The target was the ribonuclease P protein component: MSRLPAAFARPSVLEARIPTLQTLKSRPEFLAVRGGRRSSTPAFLIEVRERPATENGGTARFGFTITKKIGNAVTRNRIRRRLKAAFAATAEGRARPSCDYVIVARHAALDRPFAALLEDVARAFAALHDNAKRSRSGEARPRPGKTVASKGST

The starting binder was a nanobody, numbered sequentially along its chain: QVQLQESGGGLVQAGGSLRLSCAVSGSTFEIDSMDWYRQAPGKQRELVASLLMDLPGEYADSVKGRFTITRDNAKNTVYLQMNSLKPEDTAVYYCHASLFDGGPNGYSYHYWGQGTQVTVSS

This is the structural model for those sequences.
């Protein structure tokens, strides 16, 4: 049977399944995340903040920062688009709805293979939210008042 | 081997200024962040100022407007300019650096300086 009658049907069901990111809208929202837990990948650094109870968390929100030092407007827009797509494809089930995330791009985001970007995002969420990895930076910290010895690649 | 060398602490009158320095040596890894923490007697260590990658510096509310963090990339050195100092700023100040090895499964390494005493007399 032809699907010609279905051509007049509303295709909105399929469009409604396309993941979209909720974004941070203002500079204060971006700044509120600074100083939170961090994770780094070759393409970006990400920080996370759990919102206080007074700012009811309906869904995870994302901010993207691409500084002018990385390149011209064409380059920055390309990086922004690639990172937004990678996070939109990967954040569901990994991002926490009570959290705000800020992603700071590195130049490598421009030409890193997209499959590698997806792996970067998945690894970043795991590092941010894995309880076994919560104190990774703290566990490697020497006590204050001592010269820092290299932790190395161990 | 990575070392963080702090300098510039000391005794200063309230209202005065000091400039702290922290130089990172012995690493070929990219420096993701350089931060200043402080710990006053009887208190927990707190973040004072943070310089993340090439973003503008961020500050604790208690020092905002009085302290400025800057970095000299050629020297791998971070500075904390502290103006209008108050007795409440008295603490040991610690430099912290976060380094990234750049690999596809790359690792963040965290290093601390030994600390430098800042004492602000009233």

All structures and binding effects described here were computed, not measured.

## Mutant 1: E58R

Binder E58, in CDR2, lay against target R34 and formed a salt bridge with it. In the E58R mutant, predicted recognition of the target was about the same, so the starting design remained the incumbent.

The pose shifted, letting R58 rest against target L31 and R34 and hydrogen bond to the L31 backbone. Binder S50 gained contact with target R34, while binder Y107 lost its packing against target R136. The new contacts may have offset the missing salt bridge.

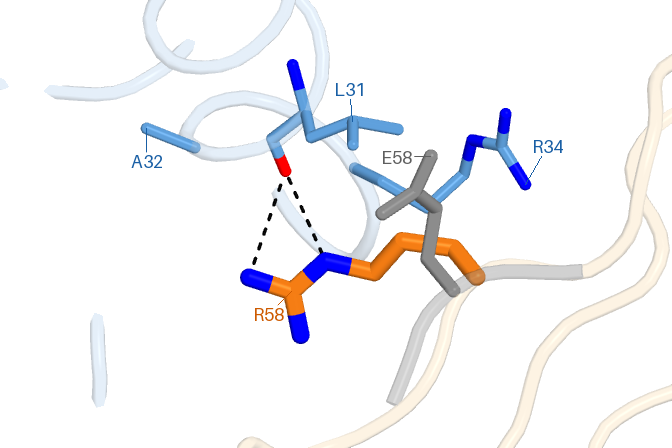
E58R with target L31, A32 and R34, showing the old side chain in gray, the new one in orange and target residues in blue. These views use one predicted model apiece and draw its polar contacts as dashes; the discussion ignores those that don't recur across predictions.

## Mutant 2: L52Y

L52 in CDR2 was nestled among target R34, R38 and L45. Predicted affinity for L52Y declined steeply from the incumbent's, and leucine stayed.

No reliable pose emerged, so there were no new contacts to inspect. Possibly a site that suited leucine had no room for a longer, rigid aromatic side chain.

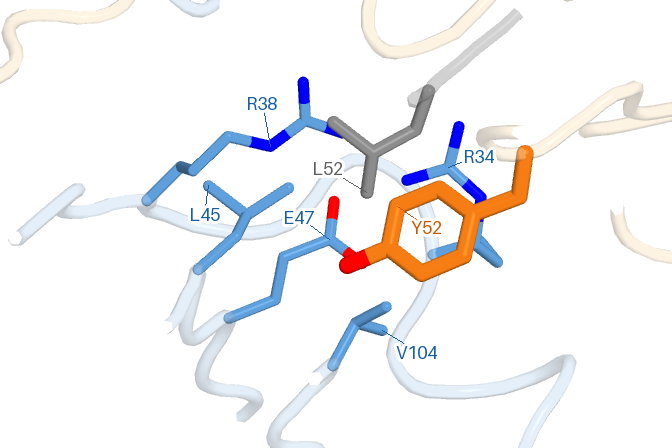
L52Y with target R34, R38, L45, E47 and V104.

## Mutant 3: D32Y

D32 in CDR1 hydrogen bonded to target S40, touched L45 and formed a salt bridge with R106. D32Y brought a large decrease in computed binding and was dropped.

The mutant could not be placed on the target with confidence. Tyrosine removed the charge that complemented target R106 and added considerable bulk, and either could have been responsible.

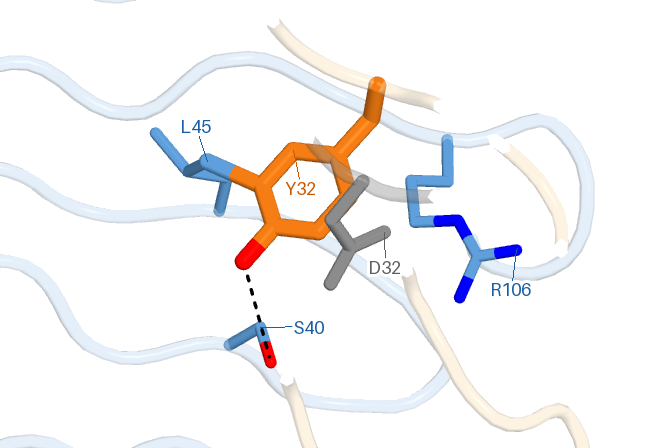
D32Y with target S40, L45 and R106.

## Mutant 4: Y107R

Y107 in CDR3 leaned against target R136 and hydrogen bonded to it. With Y107R, modelled recognition was better, and this mutant became the incumbent.

The pose moved, but R107 made no lasting contact with the target, so direct contacts did not explain the gain.

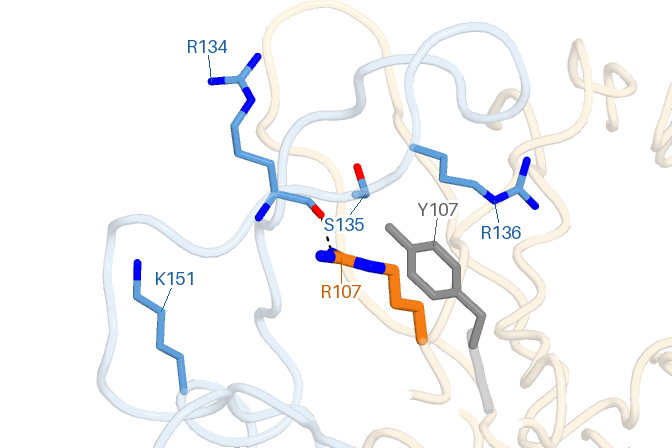
Y107R with target R134, S135, R136 and K151.

## Mutant 5: S33R

S33 in CDR1 made a hydrogen bond to target R38. Expected affinity for S33R fell far below that of the Y107R incumbent, and the change was discarded.

There was no trustworthy pose to examine. A long, positive side chain would plausibly have both crowded and repelled target R38.

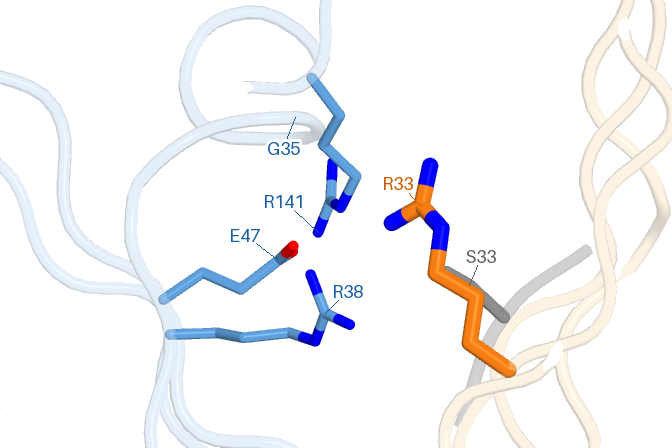
S33R with target G35, R38, E47 and R141.

## Mutant 6: Y109K

Y109 in CDR3 had no consistent contact with the target. Predicted binding decreased with Y109K, so tyrosine was kept.

K109 found no steady partner either, although the pose shifted. The tyrosine may have helped shape the loop, but the contacts offered no explanation.

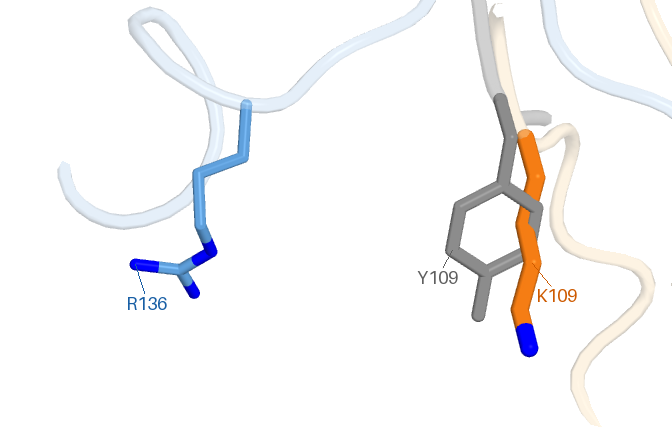
Y109K with target R136.

## Mutant 7: R107S

The incumbent's R107, in CDR3, had no stable partner on the target. In the R107S mutant, computed recognition was poorer, and arginine stayed.

The binder moved, and S107 likewise made no persistent contact. Since serine also lacked the original ring, the earlier gain probably involved more than removing tyrosine, though what arginine supplied remained unclear.

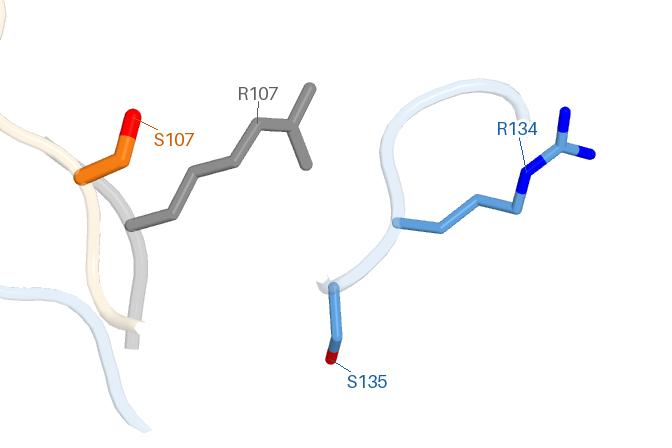
R107S with target R134 and S135.

## Mutant 8: Y111W

Y111, at the end of CDR3, did not steadily touch the target. Modelled affinity for Y111W showed a large decline from the incumbent, which was retained.

W111 made no steady contact either, but the pose changed. Binder Q44 met target T147, and binder L47 touched target P144 and formed a backbone hydrogen bond with G145. Meanwhile, binder S33 lost its hydrogen bond to target R38, and binder F100 came away from target S40 and T41. The larger ring may have disturbed CDR3, trading central contacts for less useful ones near the target's C terminus.

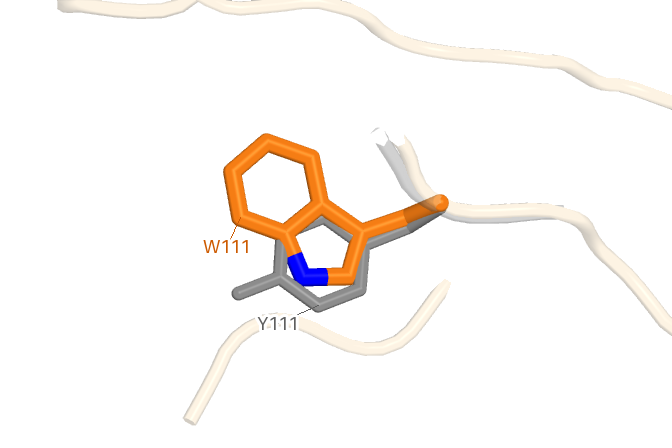
Y111W, with the old binder laid onto the new pose and no target residue close enough to draw.

## Mutant 9: S33G

Binder S33 still offered its hydroxyl to target R38. S33G increased predicted binding and joined Y107R in the incumbent.

G33 only grazed target R38. In the shifted pose, however, CDR3 gained contacts: binder S108 settled against target S39, and binder H110 hydrogen bonded to the target R38 backbone. Taken with S33R, this suggested that space or backbone flexibility at position 33 mattered more than serine's hydrogen bond.

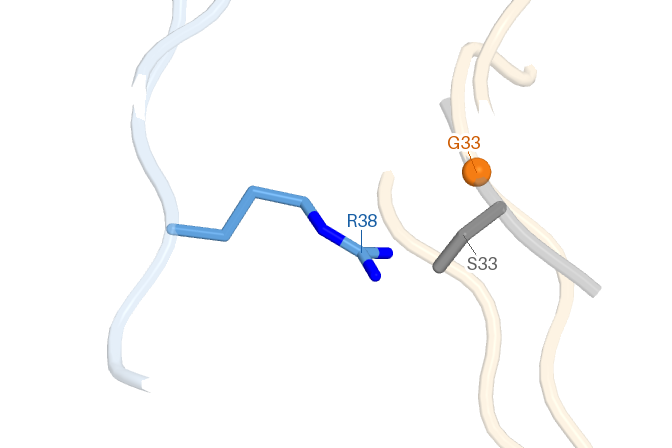
S33G with target R38.

## Mutant 10: L55Y

In the incumbent, L55 of CDR2 rested on target T65, T67 and V104. Recognition was predicted to be better with L55Y, which was carried forward alongside S33G/Y107R.

Y55 kept those contacts, added target I66, and hydrogen bonded to the backbone of target T65, T67 and A105. Binder W112 lost contact with target R143. Tyrosine probably suited this patch because its ring covered nonpolar surface while its hydroxyl could reach backbone groups that leucine's side chain could not satisfy.

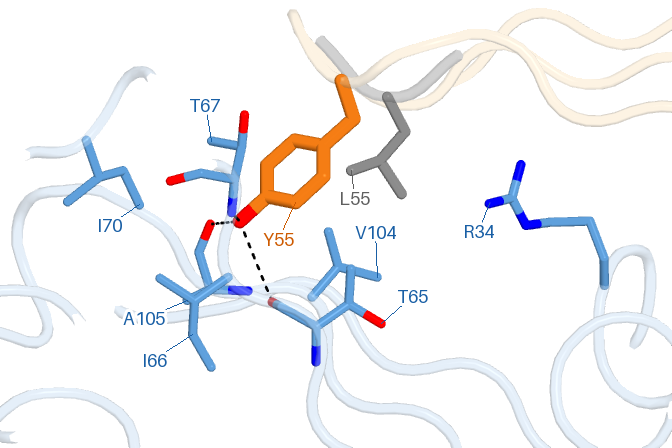
L55Y with target R34, T65, I66, T67, I70, V104 and A105.

## Mutant 11: E58K

By now, binder E58 formed a salt bridge with target R27 and lay against L31 and R34. Computed affinity for E58K dropped far below the incumbent's, so glutamate stayed.

K58 retained only the contact with target R34. As the pose shifted, binder S50 lost a hydrogen bond to that arginine, and binder Y55 lost its bond to the target T65 backbone and its packing against I66. Charge reversal had been tolerated in E58R, so the cost may have reflected the newer pairing with target R27, or lysine's failure to reproduce arginine's contacts.

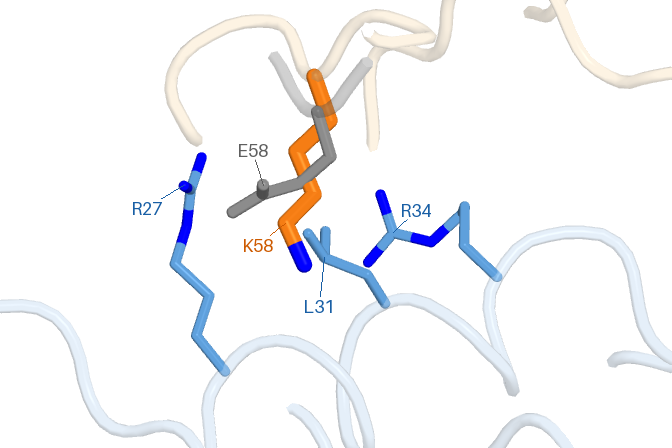
E58K with target R27, L31 and R34.

## Mutant 12: S50D

S50 in CDR2 held target R34 through packing and hydrogen bonds, including a backbone interaction. S50D caused a large decrease in modelled binding and was not kept.

In a shifted pose, D50 still touched target R34 and formed a salt bridge with it, but also sat close to target E47. Repulsion between the acids, together with the loss of serine's hydrogen bonds, probably outweighed the new pairing.

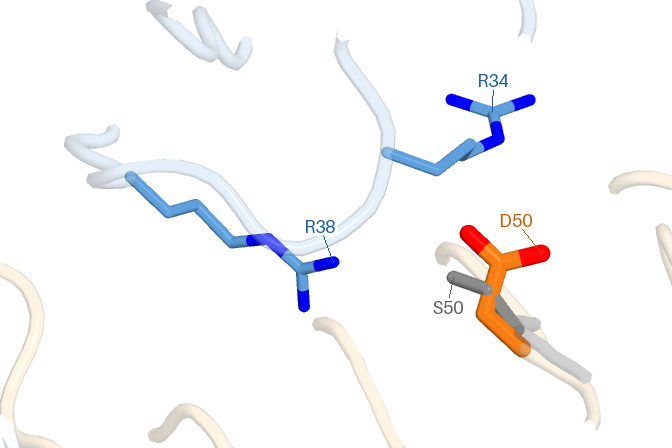
S50D with target R34 and R38.

## Mutant 13: D35E

D35 in CDR1 formed a salt bridge with target R38. In the D35E mutant, predicted recognition was poorer, and aspartate was retained.

The salt bridge survived, but the longer side chain brought its charge near target E47. Aspartate seemed to have just enough reach to pair with the arginine while avoiding the neighboring acid.

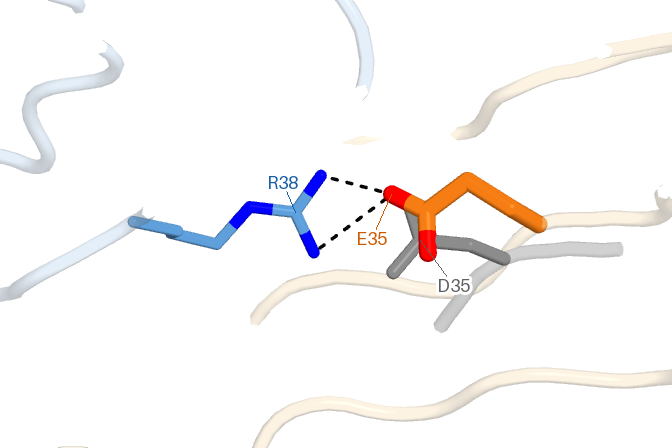
D35E with target R38.

## Mutant 14: H110D

H110 in CDR3 lay against target R38 and hydrogen bonded to its backbone. Expected affinity declined with H110D, leaving the incumbent in place.

D110 lost both interactions and only brushed target E139 and G152. The pose moved, and binder D54 lost its backbone hydrogen bond to target K69. A negative charge apparently could not replace the histidine ring's fit, even with an arginine nearby.

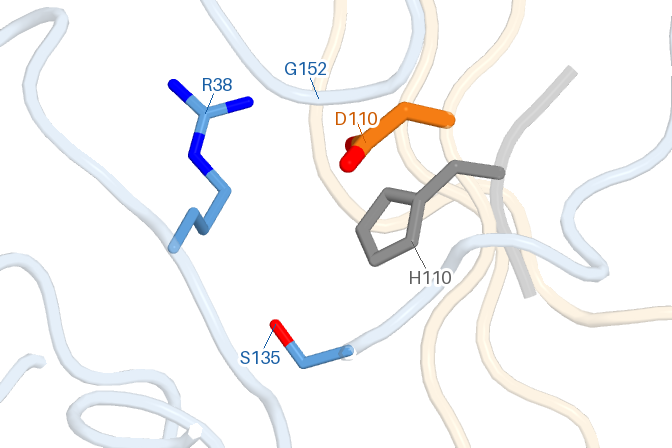
H110D with target R38, S135 and G152.

## Mutant 15: Y55R

Binder Y55 sat against target T65, I66, T67 and V104, hydrogen bonding to the surrounding backbone. Computed binding decreased with Y55R, so tyrosine stayed.

R55 still touched target T65, T67 and V104, but lacked the backbone bonds and approached the like charges of target R27 and R34. In the altered pose, binder E58 gained a salt bridge with target R34, while binder S50 lost its packing there and binder D54 lost its backbone bond to target K69. Lost hydrogen bonds and repulsion were the likely costs.

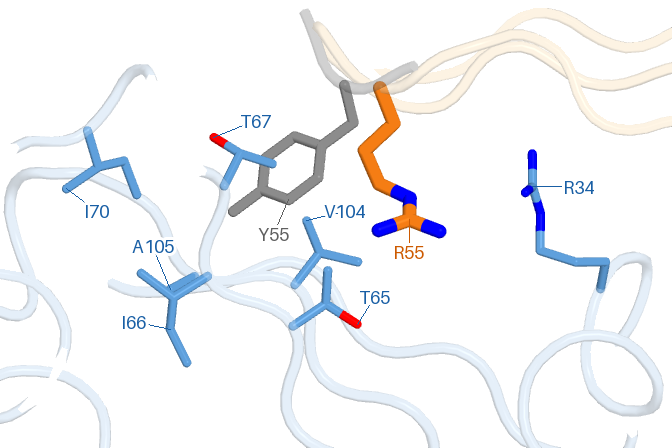
Y55R with target R34, T65, I66, T67, I70, V104 and A105.

## Mutant 16: Y59F

Y59 in CDR2 made only glancing contact with target L31. Modelled recognition was poorer in the Y59F mutant, which was set aside.

F59 had no regular contact with the target. The missing hydroxyl may have mattered within the nanobody, but so small a difference at the interface did little to explain the result.

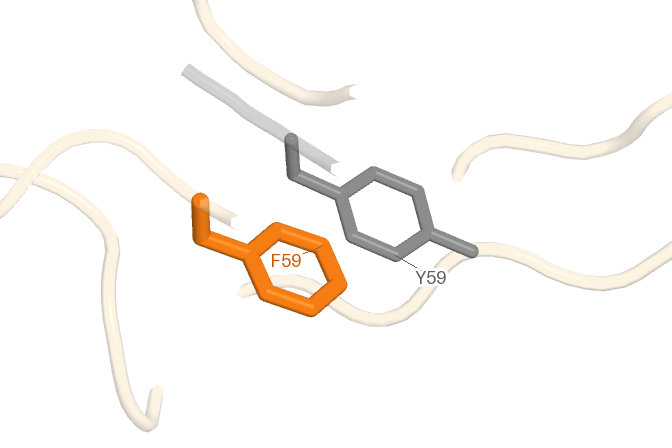
Y59F, with no target residue close enough to draw.

## Mutant 17: S98Y

S98 in CDR3 hydrogen bonded to target R38. Predicted affinity for S98Y fell sharply from the incumbent's, and serine was kept.

Y98 pressed against target R38, S40 and L45 and hydrogen bonded to both the backbone and side chain of S40. Binder S50 also gained a bond to target R38. However, the pose shifted, binder H110 lost its hold on target R38, and binder D54 lost its backbone bond to target K69. The ring probably won its contacts by displacing more valuable ones.

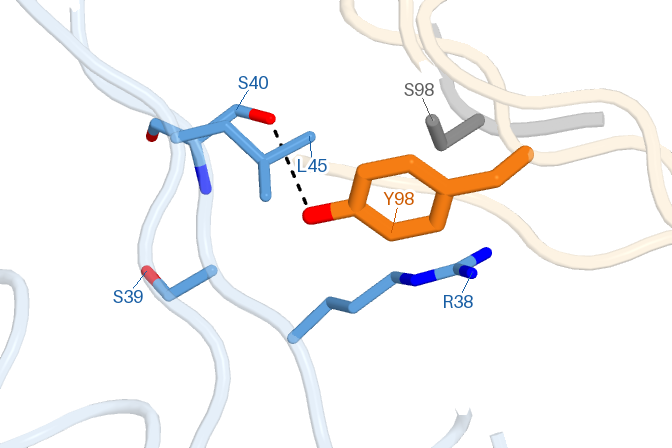
S98Y with target R38, S39, S40 and L45.

## What the predictions favored

The best design was S33G/L55Y/Y107R, which had a confidently modelled interface and was predicted to bind far better than the starting nanobody: QVQLQESGGGLVQAGGSLRLSCAVSGSTFEIDGMDWYRQAPGKQRELVASLLMDYPGEYADSVKGRFTITRDNAKNTVYLQMNSLKPEDTAVYYCHASLFDGGPNGRSYHYWGQGTQVTVSS

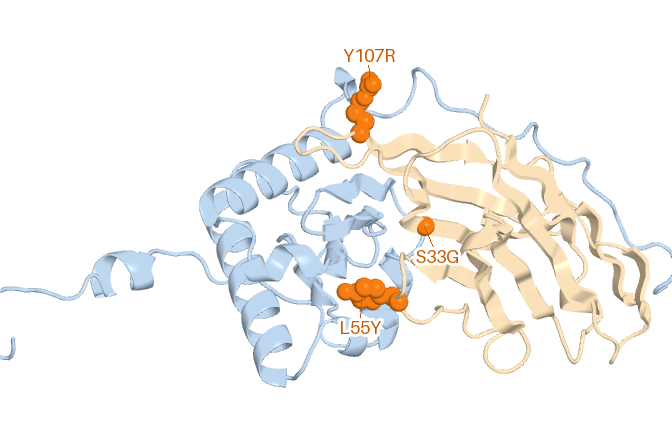
The whole final complex, with the target in pale blue, the binder in pale orange and the S33G/L55Y/Y107R changes as orange spheres.

The predictions favored carefully placed acids against this arginine-rich surface. Binder E30 and D32 paired with target R106, binder D35 with target R38, and binder E58 with target R27. Packing came from binder L52 against target R34 and L45, binder M53 against target V104 and R106, and binder F100 against target S40, T41 and R106, although binder E30, M53 and F100 were never varied. At binder position 55, tyrosine was preferred, probably for combining packing with hydrogen bonds to the target backbone.

Around target R34 and R38, the preferred binder residues were compact: glycine at 33, aspartate at 35, serine at 50 and 98, and histidine at 110. Binder R107, Y59, Y109 and Y111 also fared better than their alternatives, for reasons the contacts did not reveal.

The predictions argued against bulky replacements at binder positions 32, 33, 52 and 98, acids that reached toward target E47, and positive residues at binder positions 33 and 55, or lysine at 58 once its glutamate had paired with target R27. A new salt bridge or extra packing was not enough when it came at the expense of the surrounding fit.